Designing a minibinder for a LexA-type DNA-binding domain protein

The target is a LexA repressor DNA-binding domain-containing protein from a Thermoplasmatales archaeon. Its site combines helices and loops, with aromatic and aliphatic side chains alongside charged ones.

Target sequence: MALSSRYHLSHNIRQTSLIAFGEEFPHLGKRQYEVLKCIRDLNHHGIYPTDREIAKYLGYADPNRVRPRRHELMQYGLITEAGKKICPVSGRLAITWKISSRILDKIDMILKMREEVRE

Starting binder, 68 residues: QSAAERREDEYWRAAINLLLAMQEYYEAMASGASEREIRRAEREVERRLREFERAKERLEEEDEDEDD

In silico complex, binder last:
Amino acid sequence: MALSSRYHLSHNIRQTSLIAFGEEFPHLGKRQYEVLKCIRDLNHHGIYPTDREIAKYLGYADPNRVRPRRHELMQYGLITEAGKKICPVSGRLAITWKISSRILDKIDMILKMREEVRE
Amino acid sequence: QSAAERREDEYWRAAINLLLAMQEYYEAMASGASEREIRRAEREVERRLREFERAKERLEEEDEDEDD
Repeated sequence: MALSSRYHLSHNIRQTSLIAFGEEFPHLGKRQYEVLKCIRDLNHHGIYPTDREIAKYLGYADPNRVRPRRHELMQYGLITEAGKKICPVSGRLAITWKISSRILDKIDMILKMREEVRE
Repeated sequence: QSAAERREDEYWRAAINLLLAMQEYYEAMASGASEREIRRAEREVERRLREFERAKERLEEEDEDEDD
């Protein structure tokens, strides 16, 4: 194998391989991870949660424990608005959340990078 | 939204863009895409890597300048 020639042309790509890239990938905080994983798990079952539903599933009494983390995840591009529904917790119309379609096939890897660093 | 928050957002977005570009490159290689397609994907990875490194630098500069 002509490693030196191919290695030189692909040096940045090899240095940023998925395993090595995990060391350079930004790290989710604990609460960000909890919220993102909750959304991923619910979306996998066809449920698009509101902030209050996320809070309920995580055992938080106050949805304001969720909203800043949810906002950050949206700004990062990890989640997007899925639509609106009558929230079963509040009885009021609320925005629902989904994993961004851009990264849906990569969400498990993104979450796993966090776990491997944590170990 | 503060300047610190904007730079953190940019850093995350740049990281995601680089991740996606890397996946496209590896998929092109694995699928036997044309040399032109592979070079295009490789240039995209290089572009996104530069954007990621700049976003990281801007984040570190803000830590020095931010009052809050």

The binder's first helix makes most of the starting contacts, facing target residues that include Phe21, Phe25, Tyr76 and Lys106. All structures and outcomes here are computed predictions, and no binding was measured.

Q: What do Leu19Ile and Met29Leu do to the starting binder?

A: The mutant ranks far lower. Leu19 lay against target Phe21, Lys106 and Met109, while Met29 had no lasting contact; now the binder cannot be placed reliably. Isoleucine's branching near the backbone may fit poorly, though the two mutations are not separated.

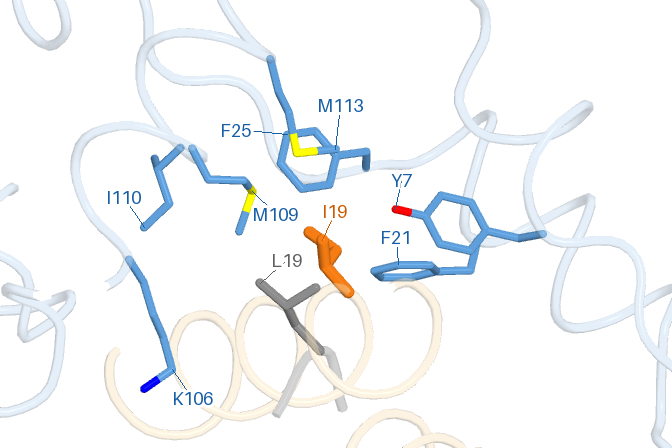
Leu19Ile, with the old side chain gray, the new one orange, and target residues including Phe21, Lys106 and Met109 blue. Throughout, dashed lines are the polar contacts of just the one model drawn; the discussion ignores those that don't recur across predictions.

Q: How does the binder fare with Tyr11Phe and Gln23Glu?

A: It ranks higher and becomes the current lead. Phe11 keeps target Pro26 but loses tyrosine's hydrogen bond to the backbone of target Glu24. Glu23, like glutamine, rests on target Lys106, where a negative charge may help. Binder Tyr26 also gains target Leu18. Neither mutation can take sole credit.

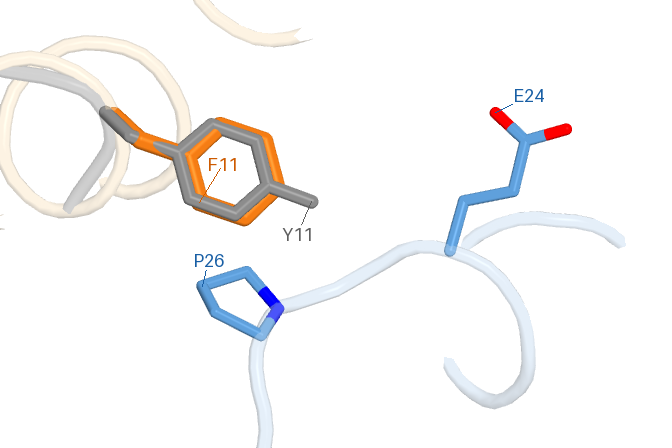
Tyr11Phe beside target Glu24 and Pro26.

Q: What follows from Leu19Asn in the current lead?

A: A much weaker binder is expected. Leucine touched target Phe21, Phe25, Lys106, Met109 and Ile110, and asparagine leaves no dependable docking. A polar amide probably suits this greasy patch poorly.

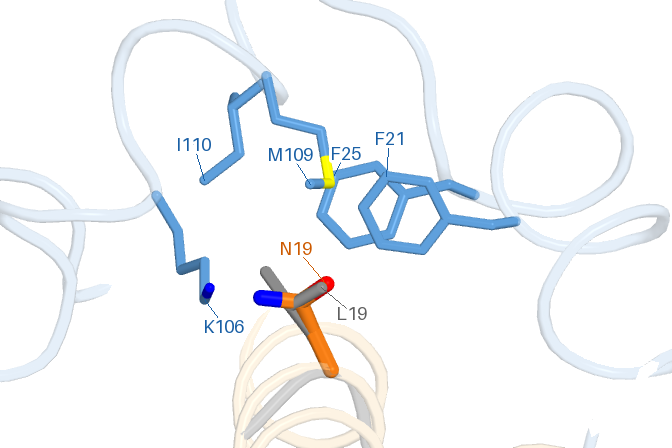
Leu19Asn overlaid on the earlier pose, near target Phe21, Phe25 and Met109.

Q: What about Glu23Arg with Glu46Gln?

A: This pair ranks far lower. Glu23 met target Lys106 and Glu46 grazed target Leu9, but the mutant's placement is uncertain. Repulsion between arginine and that lysine is one possible cause.

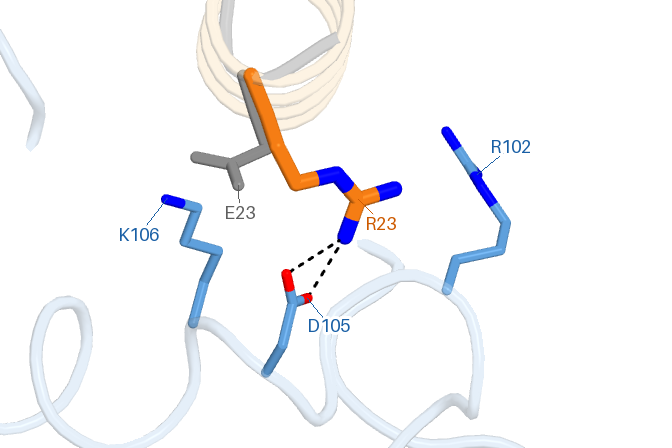
Glu23Arg with target Arg102, Asp105 and Lys106.

Q: What does Met22Gln do?

A: It ranks higher and joins the current lead. Methionine lay on target Phe21, whereas glutamine meets target Ile19. Binder Asp9 gains target Gln75, and binder Leu20 loses target Ile103. These exchanges do not clearly explain the gain.

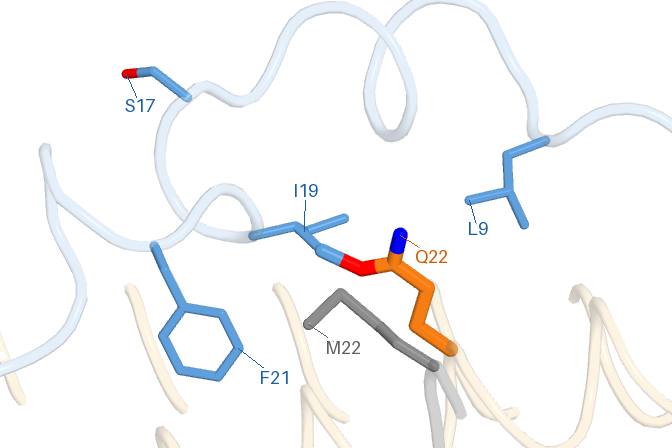
Met22Gln among target Ser17, Ile19 and Phe21.

Q: How do Trp12Phe and Phe52Ala fare together?

A: They are expected to give a far weaker binder. Trp12 spanned target Phe25 through Leu28, plus Tyr76 and Leu78, and Phe52 leaned on target Glu24. With both side chains smaller, no convincing complex forms, plausibly because too much packing surface is gone.

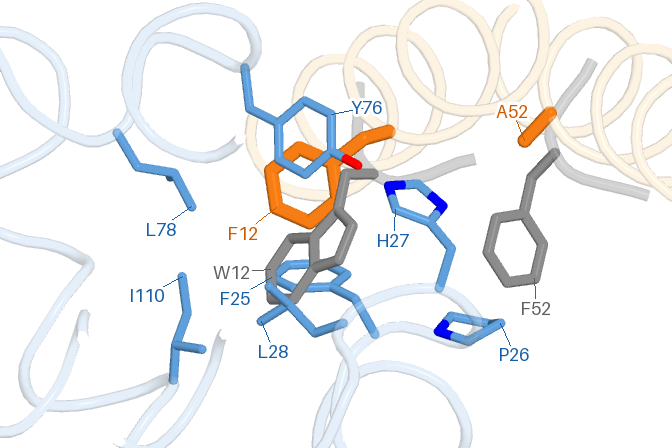
Trp12Phe and Phe52Ala, with target Phe25, Pro26, Tyr76 and Leu78.

Q: What happens with Arg13Pro and Leu20Ile?

A: The mutant ranks much lower. Pro13 keeps target Tyr76 but loses arginine's hydrogen bond to the backbone of target Gln75. Ile20 retains target Arg102 and adds Lys106. Proline tends to disrupt helices, although the change at position 20 could also contribute.

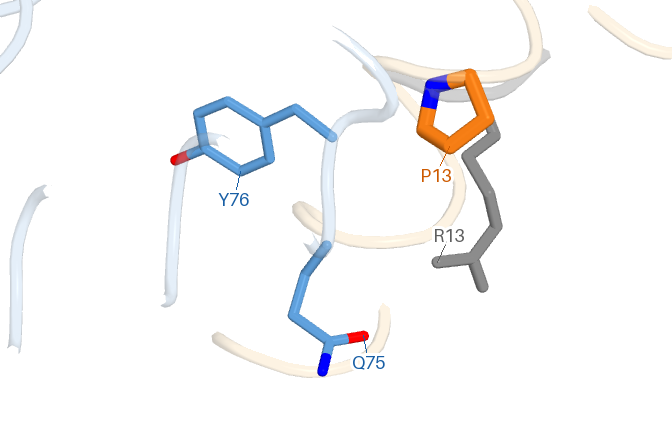
Arg13Pro beside target Gln75 and Tyr76.

Q: Where do Leu18His and Val45Tyr leave the design?

A: It ranks far below the current lead. Leu18 touched target Ile19, Val45 had no regular partner, and the mutant has no trustworthy placement. A more polar residue at 18 or extra bulk at 45 might be responsible.

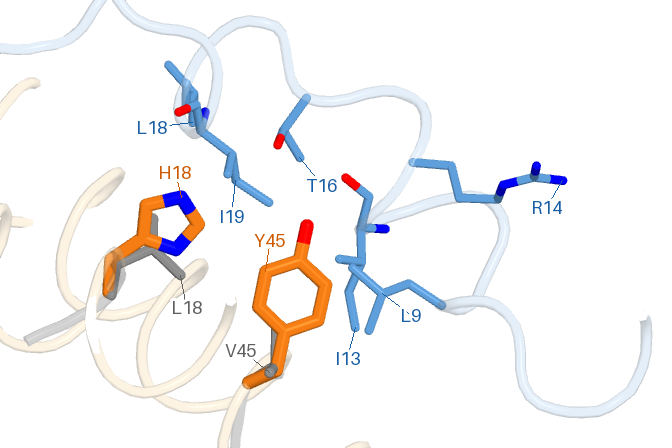
Leu18His and Val45Tyr overlaid on the earlier pose, near target Ile13, Leu18 and Ile19.

Q: What comes of Asp9Ser with Glu35Arg?

A: A stronger binder is expected, and both mutations enter the current lead. Ser9 keeps aspartate's contact with target Gln75 and adds Tyr76, while position 35 has no persistent contact before or after. Binder Trp12 gains target Ile110, and binder Ala15 gains target Phe21. The small serine may let the helix settle closer, but its effect is not isolated.

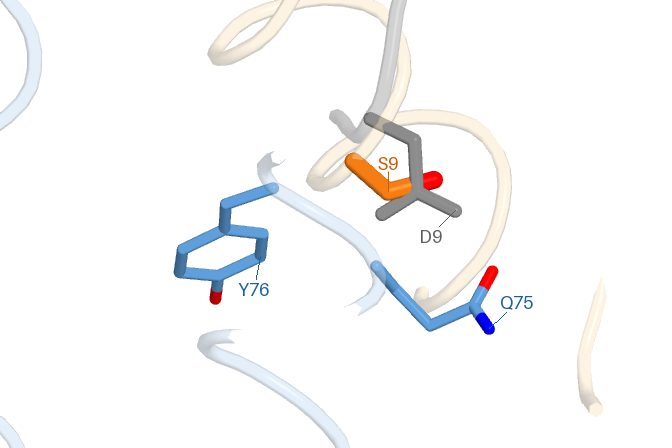
Asp9Ser next to target Gln75 and Tyr76.

Q: How about Ser9Tyr and Gln22Tyr?

A: Together they rank far lower. Ser9 sat against target Gln75 and Tyr76, and Gln22 only brushed target Leu18 and Phe21. The mutant cannot be docked with confidence, perhaps because one or both rings crowd the interface.

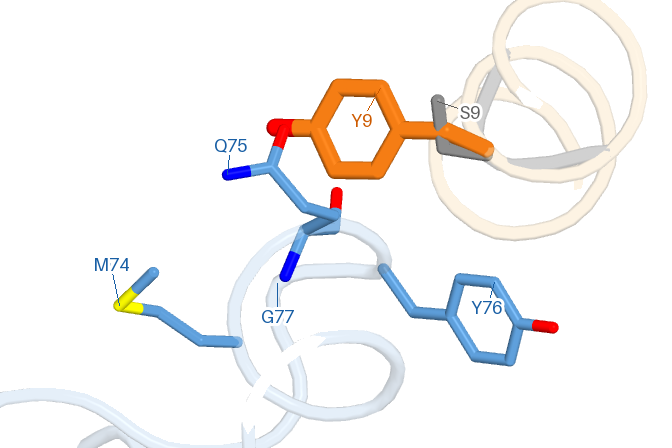
Ser9Tyr overlaid on the earlier pose, by target Met74, Gln75 and Tyr76.

Q: What is the effect of Trp12Leu?

A: The mutant is expected to bind much more weakly. Tryptophan bridged the target's Phe25 to Leu28 loop and its Tyr76, Leu78 and Ile110; with leucine, no reliable arrangement emerges. Being hydrophobic seems insufficient here without the broad indole ring.

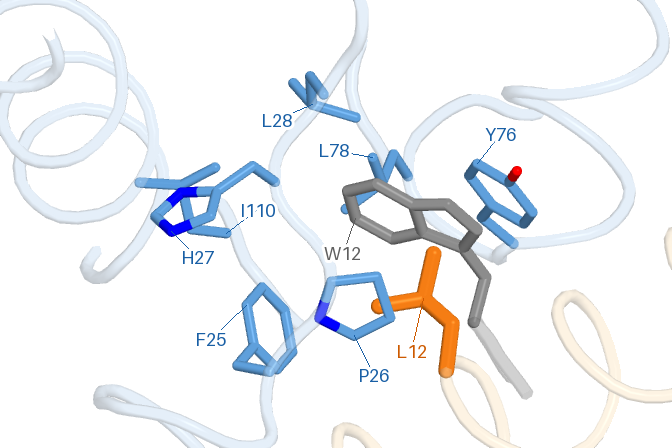
Trp12Leu amid target Phe25, Leu28, Tyr76 and Ile110.

Q: How does Leu20Thr compare?

A: It ranks much lower. Leucine lay on target Arg102, but threonine holds no consistent contact and the binder shifts. Binder Arg13, Leu19 and Phe52 lose target Tyr76, Phe25 and Phe21, respectively, suggesting that Leu20 helps position the wider interface.

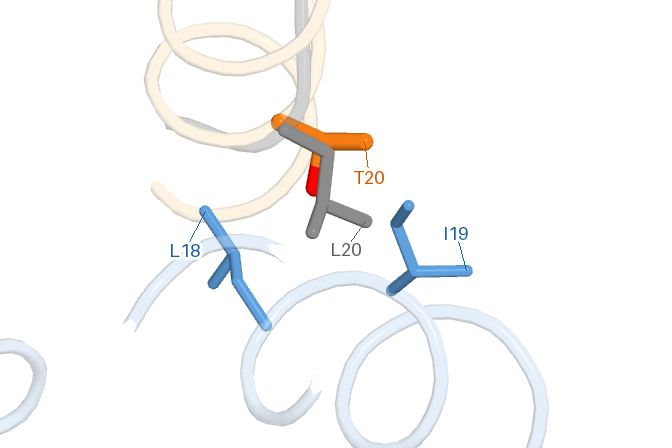
Leu20Thr, with the earlier binder overlaid on the mutant's pose, and target Leu18 and Ile19.

Q: What if Leu20Thr comes with Tyr25Val?

A: This too ranks far below the current lead. Leu20 met target Arg102 and Tyr25 skimmed target Ser10, whereas the mutant's position is unresolved. Threonine was already costly alone, so valine's part is unclear.

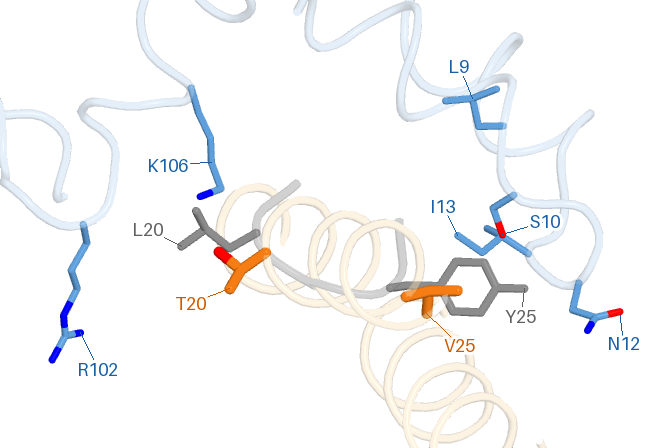
Tyr25Val and Leu20Thr with target Ser10, Ile13, Arg102 and Lys106.

Q: What does Ala15Gln bring?

A: A far weaker binder is predicted. Alanine's methyl group nestled against target Phe21, Phe25 and Pro26, and glutamine yields no credible fit. There is probably too little room for a long polar side chain.

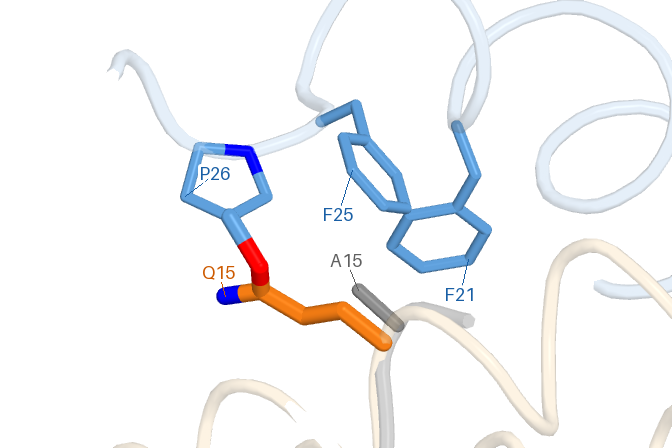
Ala15Gln facing target Phe21, Phe25 and Pro26.

Q: How does Leu20Tyr fare?

A: It ranks far lower. Where leucine touched target Arg102, tyrosine hydrogen-bonds to that residue's backbone and to target Asp105, and lies against target Ile103 and Lys106. Binder Ile16 also gains target Ile103. The contacts do not explain the drop, a reminder that adding them need not improve a design.

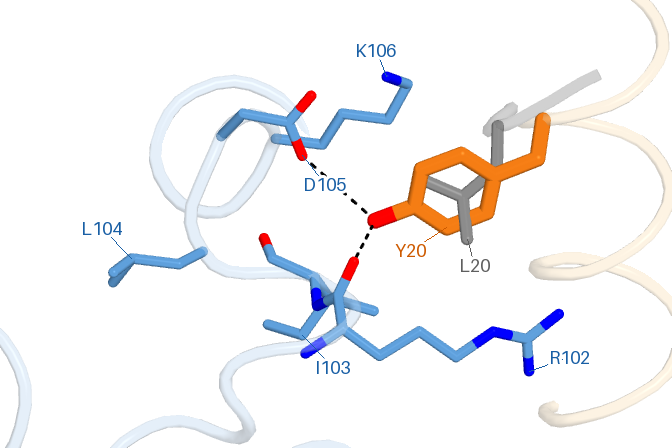
Leu20Tyr alongside target Arg102, Ile103, Asp105 and Lys106.

Q: What results from Phe52Lys?

A: Binding is expected to be much weaker. Phenylalanine covered target Phe21 and Glu24, but lysine hardly reaches Glu24 despite their opposite charges. Binder Ala15 and Leu18 both lose target Phe21, so the ring may support a shared hydrophobic cluster.

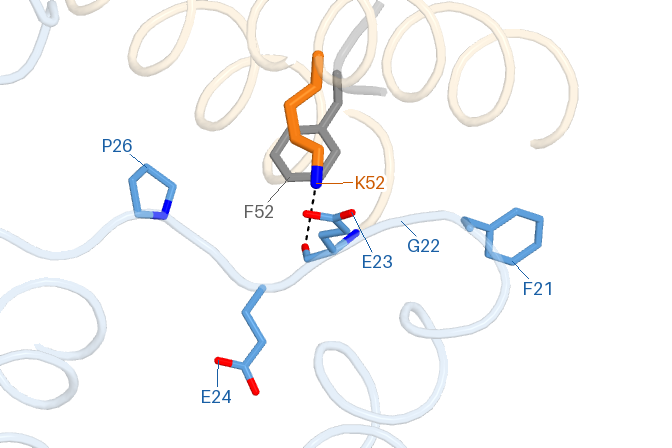
Phe52Lys near target Phe21, Glu24 and Pro26.

Q: What happens with Leu19Phe and Tyr25Glu?

A: The mutant ranks lower. Phe19 keeps target Phe21, Lys106 and Met109 but loses Phe25, and Glu25 gives up tyrosine's faint contact with target Ser10. The binder moves: its Leu20 gains target Ile103, its Trp12 loses target Ile110, and its Ala15 and Leu18 lose target Phe21. The larger ring at 19 may displace the helix, though binder Glu25 could contribute.

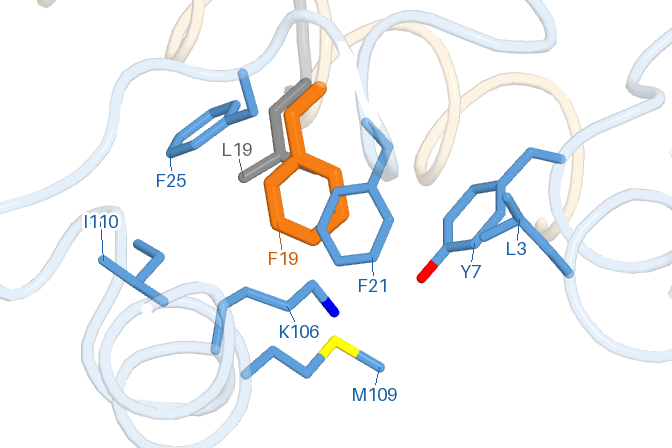
Leu19Phe among target Phe21, Phe25, Lys106 and Met109.

Q: Where do Asn17Gln and Tyr25Gln place the design?

A: It ranks lower than the current lead. Gln17 preserves asparagine's hydrogen bond to target Arg102, but binder Leu20 loses that arginine, and Gln25 lacks tyrosine's light touch on target Ser10. The longer amide at 17 might reposition the arginine, but either mutation could be the cause.

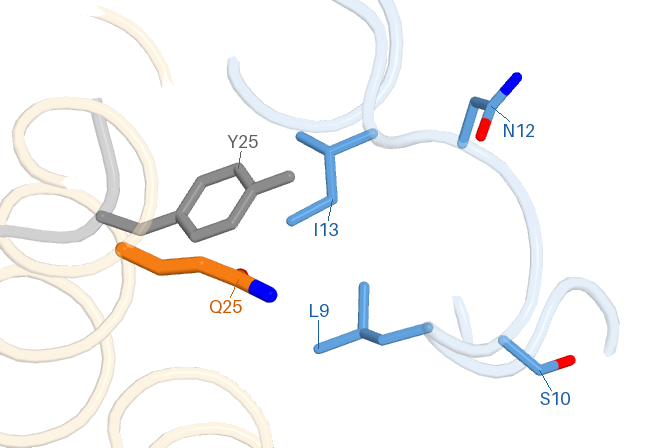
Tyr25Gln beside target Leu9, Ser10 and Ile13.

The best design overall carries Asp9Ser, Tyr11Phe, Met22Gln, Gln23Glu and Glu35Arg. It ranks far higher than the start, and its interface is predicted with confidence.

Final sequence: QSAAERRESEFWRAAINLLLAQEEYYEAMASGASRREIRRAEREVERRLREFERAKERLEEEDEDEDD

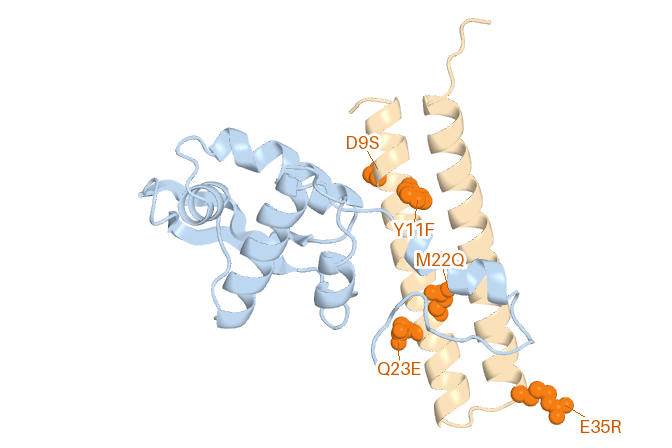
The final complex, with the target pale blue, the binder pale orange and side chains that differ from the start as orange spheres.

The predictions favor a binder helix whose hydrophobic face closely matches the surface around target Phe21, Phe25 and Pro26. That means a broad tryptophan at binder position 12, a small alanine at 15 and leucine at 19, supported by Leu18 and by Phe52 from the second helix. Binder Ile16 covers target Leu78, though it was never varied. At binder position 20, beside target Arg102, leucine is favored over both threonine and tyrosine.

Around this core, the favored design sets Ser9 and Arg13 by target Gln75 and Tyr76, Phe11 on target Pro26, Asn17 at target Arg102 and Glu23 by target Lys106, while its Lys56 forms a salt bridge with target Glu24. These preferences are less certain, because they rest on paired mutations or, for Lys56, on the structure alone. Glutamine at binder position 22 ranks above methionine on its own, despite little final contact.

The predictions argue against shrinking binder Trp12, putting a long side chain at 15, or making positions 19 and 52 polar. More tentatively, they disfavor proline within the contact helix and a positive charge facing target Lys106.